User: The target is regulatory protein RecX from Enterobacterales.

Target sequence: MTYQELYQYAIFMLSRRDYGAVELQRRLARRIRESDREKETTTEEEHLANVMTQLLESQYLDDNRTVHSFFRSYLNKSYGPLRIRQELRAKGFPSEIIDNVLEETEVDWAELCKEVKEKKFGTQKPKDYKEKAKQIRYLQYRGFTSEYMSALF

Starting antibody Fv, with the heavy chain (HC) and light chain (LC) each numbered sequentially: VH: QVQLVQSGAEVKKPGASVKVSCKASGYTFDLYFIHWVRQAPGQGLEWMGRIMMLLGRAKYAPRLQDRVTMTRDTSTSTVYMELSSLRSEDTAVYYCARKNIPEDRNQPQGFYWGQGTTVTVSS VL: DVVMTQSPLSLPVTLGQPASISCKSSQSLLSSYGNNRLNWFQQRPGQSPRRLIYKASNRDSGVPDRFSGSGSGTDFTLKISRVEAEDVGVYYCMQDRSLIYTFGQGTRLEIK

Predicted complex (target, then binder):
């Protein structure tokens, strides 16, 4: 693939949804491997690097901006901070950017945890240790740690 | 451009309520917090609370939590702060504010403040 | 609540001279992410506040480099290397380490 073909493909992908830099780079690399074209003087790896540089310099890619879109989506699903970190890491966001969004949005995770518990199980405390363990496992699956559960049980 | 435009000045009697609005423009409305800060004449800044636009949750300063309510209307991008059982010491300029994420290369750093709303409580 | 204590409360300064404002918190402002959650605000006469410094030492965009913040834990300082006439106003520290924000009392800076 030429530089221009790869650049146009990248712009097409970005027109459909947001991508973090790592996620888009992976998609472009996959597109190159699927191409059945011969190379002339410039390697496709050099074209990919140049496309990524141009997209970052032009601000079509900006992980600090894009991480908020993904964070918003996961928060709207009422995920706890551990699950959100896992999801953002899977999208390839750097740990520094993930830490920043988790800190700077200042979500009251304890209050969110309480709401998630009450929606799923009601406001009453668990009747026995088996029910308590079931509720804790569910909240942990949603990404809440014991620190946010201390007032619920 | 982020802009916060507040409702106009109000004069109230003790025991009444006041509801101040803050209309936000120039950004996606739902992930960020809108904070409320007041300043009595000749006095310092007092944080009153904040509301999360996405979930509609508020957190209030403990000293005010019995009298303050914050709500949002996502369809108009507007936040409301209501203070009840007004006293003369509630006479102040009331500001709404949003803070930016400090490390965003493409957004200005800092708090964005509304112009302030003067509330006067007098008999 | 985290109590924020500023000193001095009144600071007369000669133009072109340095100024220094102290802010002390009743609790550590160091977050689990390694950031000192201390902010400095300037309020010029008749204006809304403006943030100068965040995370103890980072200047906001458009803030002159004569403003600097330092400190960690519970002790923080705002310095102005050369006071200019436009620096007249009240300076507040504020912590956002807690979900309940608190301000210092304010320091009124005046030109002698």
């Amino acid at each position: 693939m030429t530089y221009q073909e790869l650049y146009q493909y990248a712009i097409f992908m970005l027109s459909r949804r947001d991508y973090g830099a790592v996620e888009l780079q992976r998609r472009l690399a996959r597109r190159i491997r699927e191409s059945d074209r011969e190379k002339e003087t410039t390697t496709e790896e050099e074209h990919l690097a140049n496309v990524m540089t141009q997209l970052l310099e032009s601000q079509y890619l900006d992980d600090n901006r894009t991480v908020h879109s993904f964070f918003r989506s996961y928060l709207n699903k009422s995920y706890g901070p551990l699950r959100i970190r896992q999801e953002l890491r899977a999208k390839g966001f750097p740990s520094e950017i993930i830490d920043n969004v988790l800190e700077e949005t200042e979500v009251d995770w304890a209050e969110l945890c309480k709401e998630v518990k009450e929606k799923k199980f009601g406001t009453q405390k668990p009747k026995d240790y088996k029910e308590k363990a079931k509720q804790i496992r569910y909240l942990q699956y949603r990404g809440f740690t014991s620190e946010y559960m201390s007032a619920l049980f | 451009q982020v802009q916060l435009v507040q409702s106009g000045a109000e004069v109230k009697k003790p025991g009444a309520s006041v509801k101040v609005s803050c209309k936000a423009s120039g950004y996606t409305f739902d992930l960020y917090f809108i904070h409320w800060v007041r300043q009595a004449p000749g006095q310092g800044l007092e944080w009153m609370g904040r509301i999360m636009m996405l979930l509609g949750r508020a957190k209030y300063a403990p000293r005010l939590q019995d009298r303050v309510t914050m709500t949002r209307d996502t369809s108009t991008s507007t936040v409301y702060m209501e203070l009840s059982s007004l006293r003369s010491e509630d006479t102040a300029v009331y500001y709404c504010a949003r803070k930016n994420i400090p490390e965003d290369r493409n957004q200005p750093q800092g708090f964005y403040w509304g112009q302030g709303t003067t509330v006067t409580v007098s008999s | 609540d985290v109590v924020m204590t500023q000193s001095p409360l009144s600071l007369p300064v000669t133009l072109g001279q340095p100024a220094s404002i102290s802010c002390k918190s009743s609790q550590s402002l160091l977050s689990s992410y390694g950031n000192n959650r201390l902010n400095w605000f300037q309020q010029r006469p008749g204006q809304s506040p403006r943030r100068l410094i965040y995370k103890a030492s980072n200047r906001d965009s458009g803030v002159p480099d004569r403003f600097s913040g330092s400190g960690s834990g519970t002790d923080f300082t705002l310095k102005i290397s050369r006071v200019e006439a436009e620096d007249v106003g009240v300076y507040y520290c504020m912590q956002d380490r807690s979900l309940i924000y608190t301000f210092g009392q304010g320091t009124r800076l005046e030109i002698k």

Model: All the structures here are computed, and each outcome is a prediction from the modelled interface rather than a measurement.

User: What does LC S32R do?

Model: Predicted affinity increases. LC Ser32, in CDR-L1, has no stable partner on the target, whereas arginine forms a salt bridge with RecX Glu147. The longer, positive side chain probably helps by reaching a carboxylate that serine cannot. HC Glu103 also settles against RecX His68. This mutant becomes the working design.

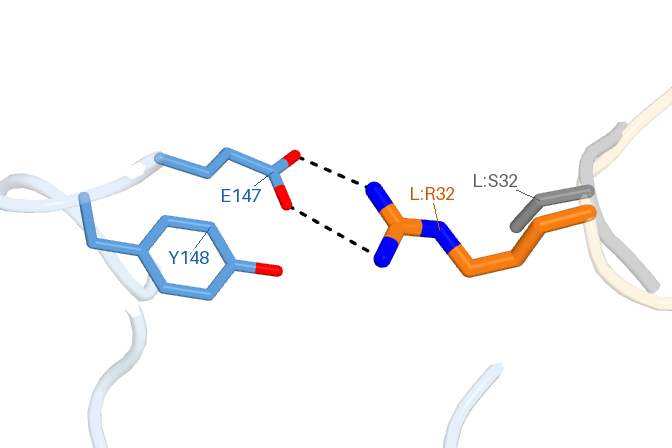
LC S32R is shown near RecX Glu147 and Tyr148, with the old side chain gray, the new one orange and target residues blue. In every panel, a dashed line is a polar contact in that particular model; the discussion ignores those that don't recur across predictions.

User: How does LC Y101F compare with that?

Model: Computed binding goes down sharply, so tyrosine stays. In CDR-L3, LC Tyr101 lies against RecX Glu106 and hydrogen-bonds to it. Phenylalanine keeps the ring but lacks the hydroxyl, which suggests that the bond matters, although the mutant cannot be placed reliably on the target.

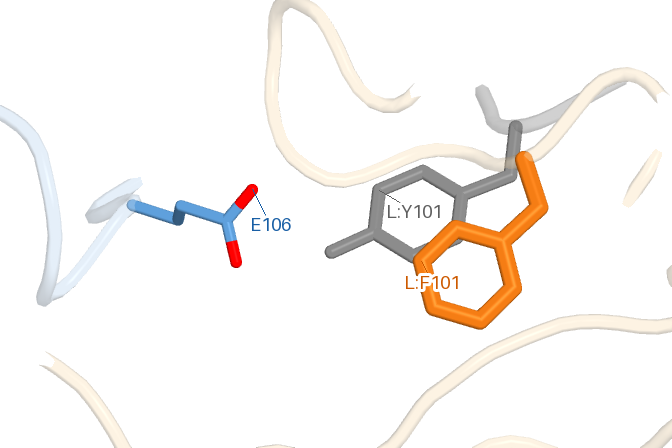
LC Y101F is laid onto the earlier design's pose beside RecX Glu106.

User: What about HC L54F + HC D104G?

Model: The predicted effect is positive, and both mutations join the working design. In CDR-H2, HC Leu54 touches RecX Arg72, and the larger phenylalanine reaches RecX Asn76 too. In CDR-H3, HC Asp104 has no lasting contact, while glycine grazes RecX Asp62, Asn64 and Arg65. Nearby, HC Ile101 meets RecX Glu104, and hydrogen bonds link the HC Arg105 backbone to RecX Asp62 and HC Asn106 to RecX Gln59. Broader packing, a more adaptable loop or both could be responsible.

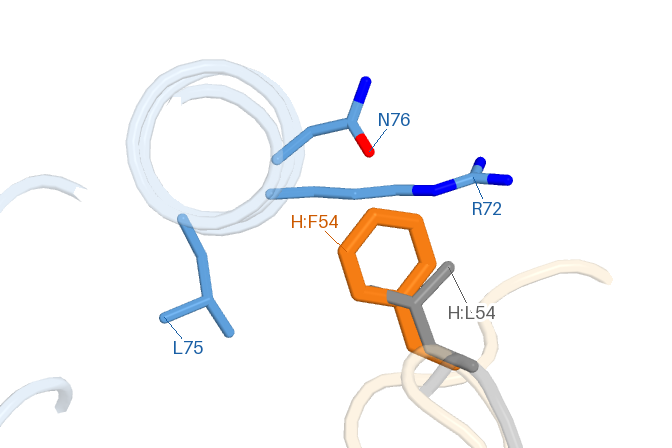
HC L54F is shown with RecX Arg72, Leu75 and Asn76.

User: And LC Y33G?

Model: Predicted affinity decreases greatly, and the mutation is dropped. LC Tyr33 in CDR-L1 rests against Asp99, Leu102 and Glu103 on a RecX helix. Glycine has no side chain to cover that surface and may also loosen the loop, but there is no dependable model of its complex.

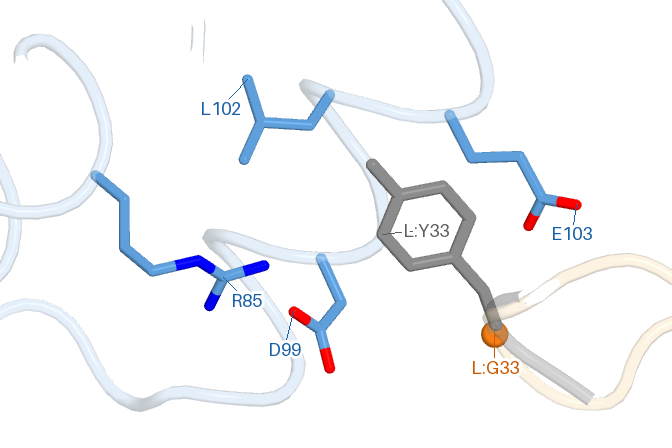
LC Y33G is overlaid on the earlier design's pose near RecX Arg85, Asp99, Leu102 and Glu103.

User: What happens with HC R50Y + HC E103I?

Model: Computed binding goes down, so neither is kept. Tyrosine preserves the hydrogen bond from HC Arg50, in CDR-H2, to the RecX Glu106 backbone and adds packing there. In CDR-H3, HC Glu103 leans on RecX His68, whereas isoleucine only brushes RecX Asn64 and Arg65. The loop's bonds to RecX Asp62 and Gln59 disappear. Those losses, or the removal of positive charge beside an acidic loop, may outweigh the added contacts.

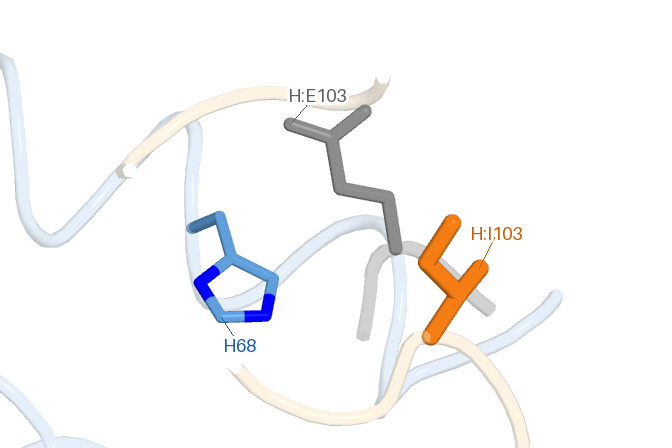
HC E103I is shown beside RecX His68.

User: How does HC L31E fare?

Model: Predicted affinity is essentially unchanged. HC Leu31 in CDR-H1 contacts RecX Phe71 and Arg72. Glutamate sits against RecX Phe71 and His68 and hydrogen-bonds to the histidine, while HC Asn106 loses its bond to RecX Gln59. It looks like an even trade, and the working design keeps leucine.

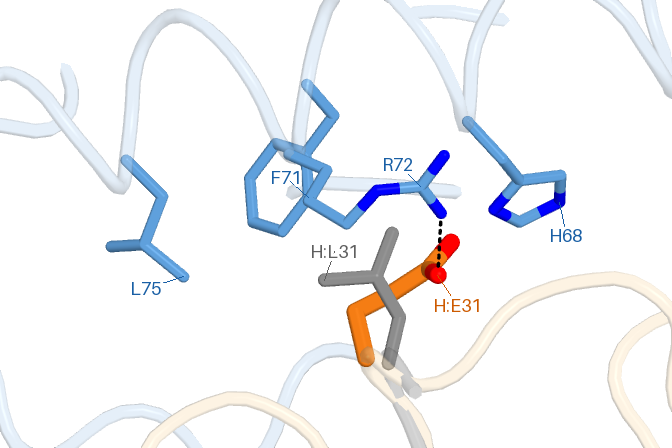
HC L31E appears with RecX His68, Phe71, Arg72 and Leu75.

User: What does LC N35H give?

Model: Computed binding stays about level, and asparagine is retained. At this CDR-L1 position, either side chain touches RecX Glu103 and hydrogen-bonds to it, so histidine seems to fill the same polar role. The bond between HC Asn106 and RecX Gln59 is again lost, with little apparent cost.

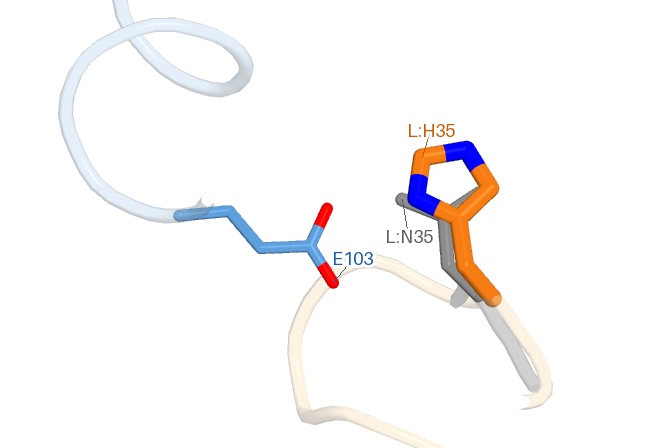
LC N35H is shown next to RecX Glu103.

User: And HC R57A + LC D96Y?

Model: The predicted effect is strongly negative, and the pair is set aside. Alanine removes the salt bridge from HC Arg57, in CDR-H2, to RecX Glu115. Replacing LC Asp96 in CDR-L3 removes a like charge near RecX Glu106, but tyrosine might crowd that space. With no trustworthy pose and neither mutation tested alone, the cause remains open.

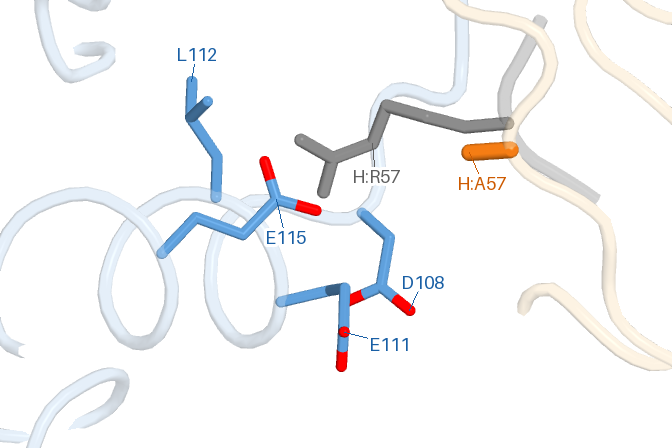
HC R57A is shown with RecX Asp108, Glu111, Leu112 and Glu115.

User: What comes of HC D30W + LC R37Y?

Model: There is a large decrease in predicted affinity, so the working design stands. HC Asp30 in CDR-H1 forms a salt bridge with RecX Arg72, which tryptophan hardly reaches. LC Arg37 in CDR-L1 forms salt bridges with RecX Glu103 and Glu104, where tyrosine offers neutral hydrogen bonds. Contacts with RecX Asn76, Asp62 and Gln59 also go. Lost charge pairing at either site is a plausible cause.

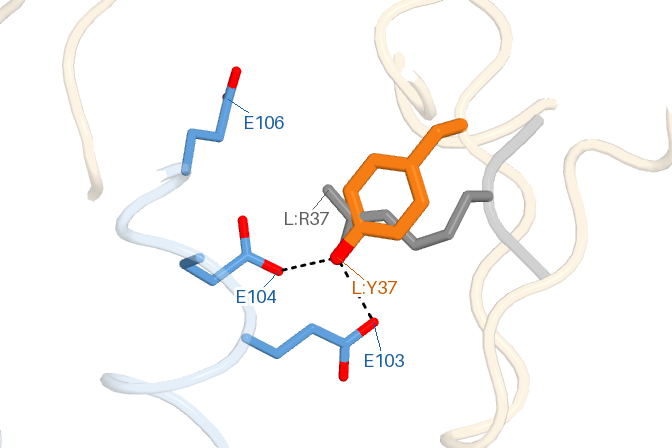
LC R37Y is shown near RecX Glu103, Glu104 and Glu106.

User: What about LC R37N on its own?

Model: Computed binding goes down steeply, and arginine stays. The short, neutral asparagine makes no persistent target contact in place of the salt bridges to RecX Glu103 and Glu104, and the antibody adopts a different pose. Both replacements of LC Arg37 fit the idea that this site needs a long, positive side chain.

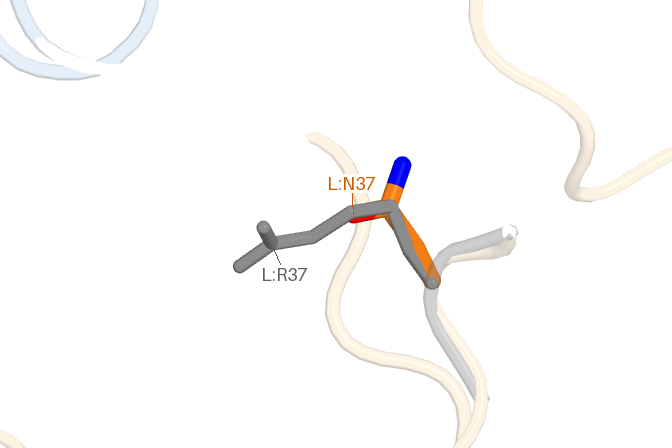
LC R37N is shown with the old binder laid onto the new pose and no RecX residue close enough to draw.

User: How does HC F29S + HC R105L do?

Model: Predicted affinity increases, making this the working design. HC position 29, in CDR-H1, has no regular target contact before or after. In CDR-H3, HC Arg105 bonds through its backbone to RecX Asp62, while leucine lies against RecX Glu96 and Asn100. HC Pro102 gains contacts with RecX Asn100 and Glu104, and HC Met52 with RecX Val107, as some to RecX Arg72, Asn76 and Gln59 are lost. CDR-H3 may fit the helix better, though neither mutation can be credited alone.

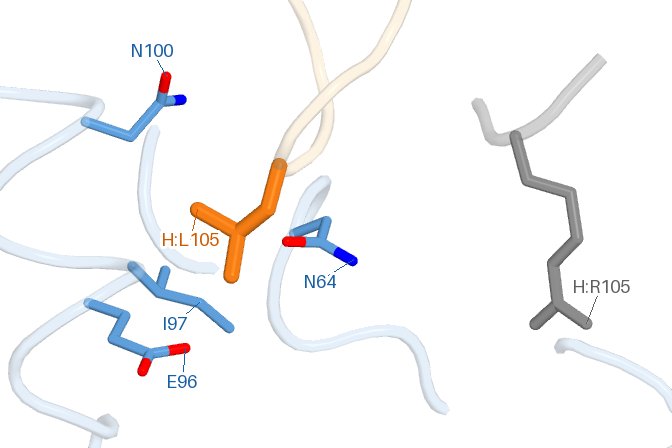
HC R105L is shown near RecX Asn64, Glu96, Ile97 and Asn100, with the old binder laid onto the new pose.

User: And HC G104Y + LC L99V?

Model: Computed binding goes far down, and neither is carried forward. HC Gly104 skims RecX Asn64 and Asn100, whereas tyrosine presses against RecX Asp62 and Arg65. In CDR-L3, LC Leu99 spans RecX Glu106 and Asp108, but the shorter valine reaches only the aspartate. Despite gains elsewhere, HC Phe33 loses RecX Thr105, HC Met52 loses RecX Val107, and HC Arg57 loses a salt bridge to RecX Glu111. A displaced CDR-H3 or thinner packing around RecX Glu106 could explain the result.

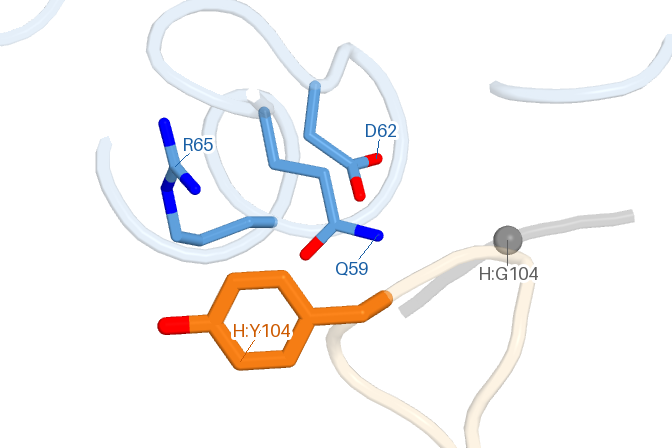
HC G104Y is shown near RecX Gln59, Asp62 and Arg65, with the old binder overlaid on the new pose.

User: What is the effect of HC Q109N + LC Y101V?

Model: The predicted effect is very negative, so both are discarded. HC Gln109 in CDR-H3 hydrogen-bonds to RecX Glu104, as LC Tyr101 does to RecX Glu106, and neither shorter replacement maintains contact. HC Pro102 and HC Leu105 lose contacts too. LC Arg37 gains a salt bridge to RecX Glu106, apparently too little to compensate.

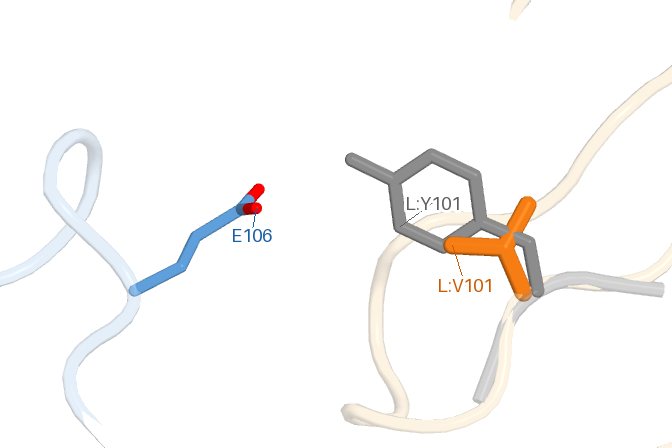
LC Y101V is shown beside RecX Glu106.

User: What does HC P102Y do?

Model: Predicted affinity decreases, and proline remains. HC Pro102 nestles against RecX Glu104, with its backbone hydrogen-bonded to RecX Asn100. Tyrosine instead bonds to RecX Asp62 and touches RecX Asn64, while other contacts shift toward RecX His68, Arg72 and Asn76. Proline's rigid ring may hold CDR-H3 in a more suitable shape.

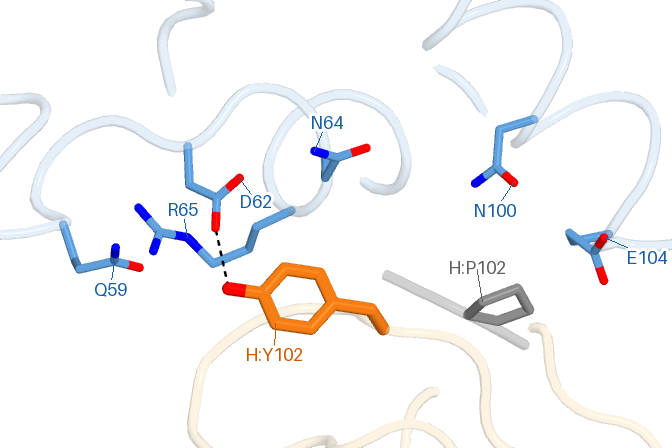
HC P102Y appears with RecX Gln59, Asp62, Asn64, Arg65, Asn100 and Glu104.

User: How about HC I101V + HC E103D?

Model: The predicted effect is roughly neutral, leaving the working design as it is. HC Ile101 contacts RecX Glu104 and Thr105, and valine keeps only the former. HC Glu103 now just grazes RecX Asn64, Arg65 and His68, while aspartate sits more fully on the histidine. Gains around RecX His68, Phe71 and Arg72 may offset losses at RecX Thr105, Val107 and Glu111.

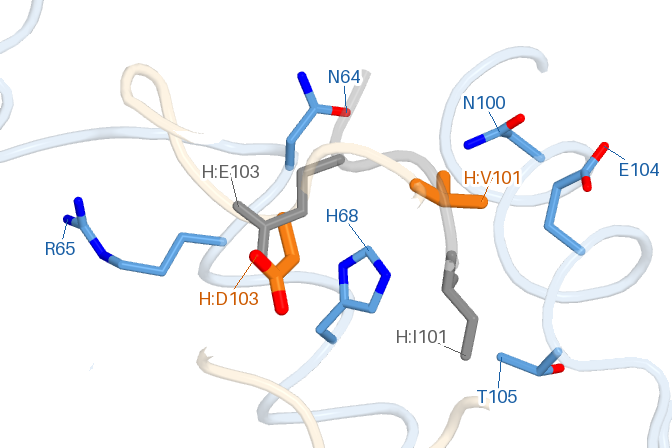
HC I101V + HC E103D is shown with RecX Asn64, Arg65, His68, Asn100, Glu104 and Thr105.

User: And HC F33M + HC R50L?

Model: Computed binding goes down markedly, so neither is adopted. HC Phe33 in CDR-H1 covers RecX Thr105 and Glu106, while methionine covers only the glutamate. Leucine scarcely meets RecX Glu106 and cannot replace the hydrogen bond from HC Arg50 to its backbone. The salt bridge to RecX Glu111 and the bond to RecX Asn100 also vanish. Either mutation may loosen the hold on this stretch, despite new contacts elsewhere.

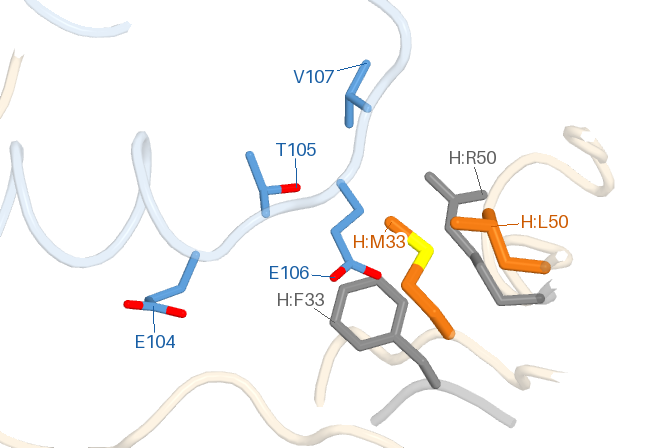
HC F33M + HC R50L is shown with RecX Glu104, Thr105, Glu106 and Val107.

User: What happens with HC K99F + HC I101F?

Model: Predicted affinity decreases severely, and the working design is retained. In CDR-H3, HC Lys99 forms a salt bridge with RecX Glu106, and HC Ile101 fits against RecX Glu104 and Thr105. The phenylalanines remove a charge and add bulk. Either change could hurt, but the mutant's placement is too uncertain to show how.

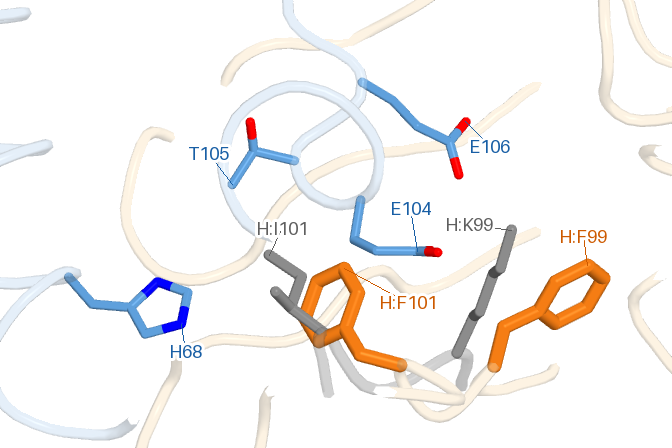
HC K99F + HC I101F is laid onto the earlier design's pose near RecX His68, Glu104, Thr105 and Glu106.

User: Which design is best overall?

Model: It is the one with HC F29S + HC L54F + HC D104G + HC R105L + LC S32R. Its computed binding is far above that of the start, and its interface is predicted with confidence.

Its sequences are: VH: QVQLVQSGAEVKKPGASVKVSCKASGYTSDLYFIHWVRQAPGQGLEWMGRIMMFLGRAKYAPRLQDRVTMTRDTSTSTVYMELSSLRSEDTAVYYCARKNIPEGLNQPQGFYWGQGTTVTVSS VL: DVVMTQSPLSLPVTLGQPASISCKSSQSLLSRYGNNRLNWFQQRPGQSPRRLIYKASNRDSGVPDRFSGSGSGTDFTLKISRVEAEDVGVYYCMQDRSLIYTFGQGTRLEIK

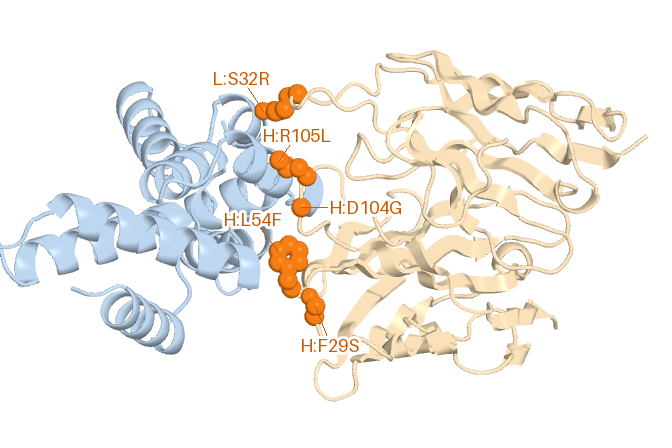
The whole final complex shows RecX in pale blue and the antibody in pale orange, with side chains that differ from the start as orange spheres.

User: What does this target want from a binder?

Model: The predictions favor positive side chains across its acidic surface. LC Arg37 pairs with RecX Glu103 and Glu104, LC Lys55 with RecX Glu104, HC Lys99 with RecX Glu106, HC Lys59 with RecX Asp108, HC Arg57 with RecX Glu111 and Glu115, and LC Arg32 with RecX Glu147. Single mutations support the two LC arginines most directly.

They also favor tyrosine at LC 33, covering the helix, and at LC 101, offering its hydroxyl to RecX Glu106. HC Phe33, HC Arg50 and LC Leu99 surround that same glutamate, though their evidence comes from paired mutations. The preferred CDR-H3 has proline at HC 102, glycine at HC 104 and leucine at HC 105. There appears to be room for glutamate at HC 31, histidine at LC 35, and similar but shorter residues at HC 101 and HC 103 together.

The predictions argue against neutralizing the charged anchors, trimming those LC tyrosines or putting bulky aromatics into the tested CDR-H3 positions, even where doing so creates new contacts.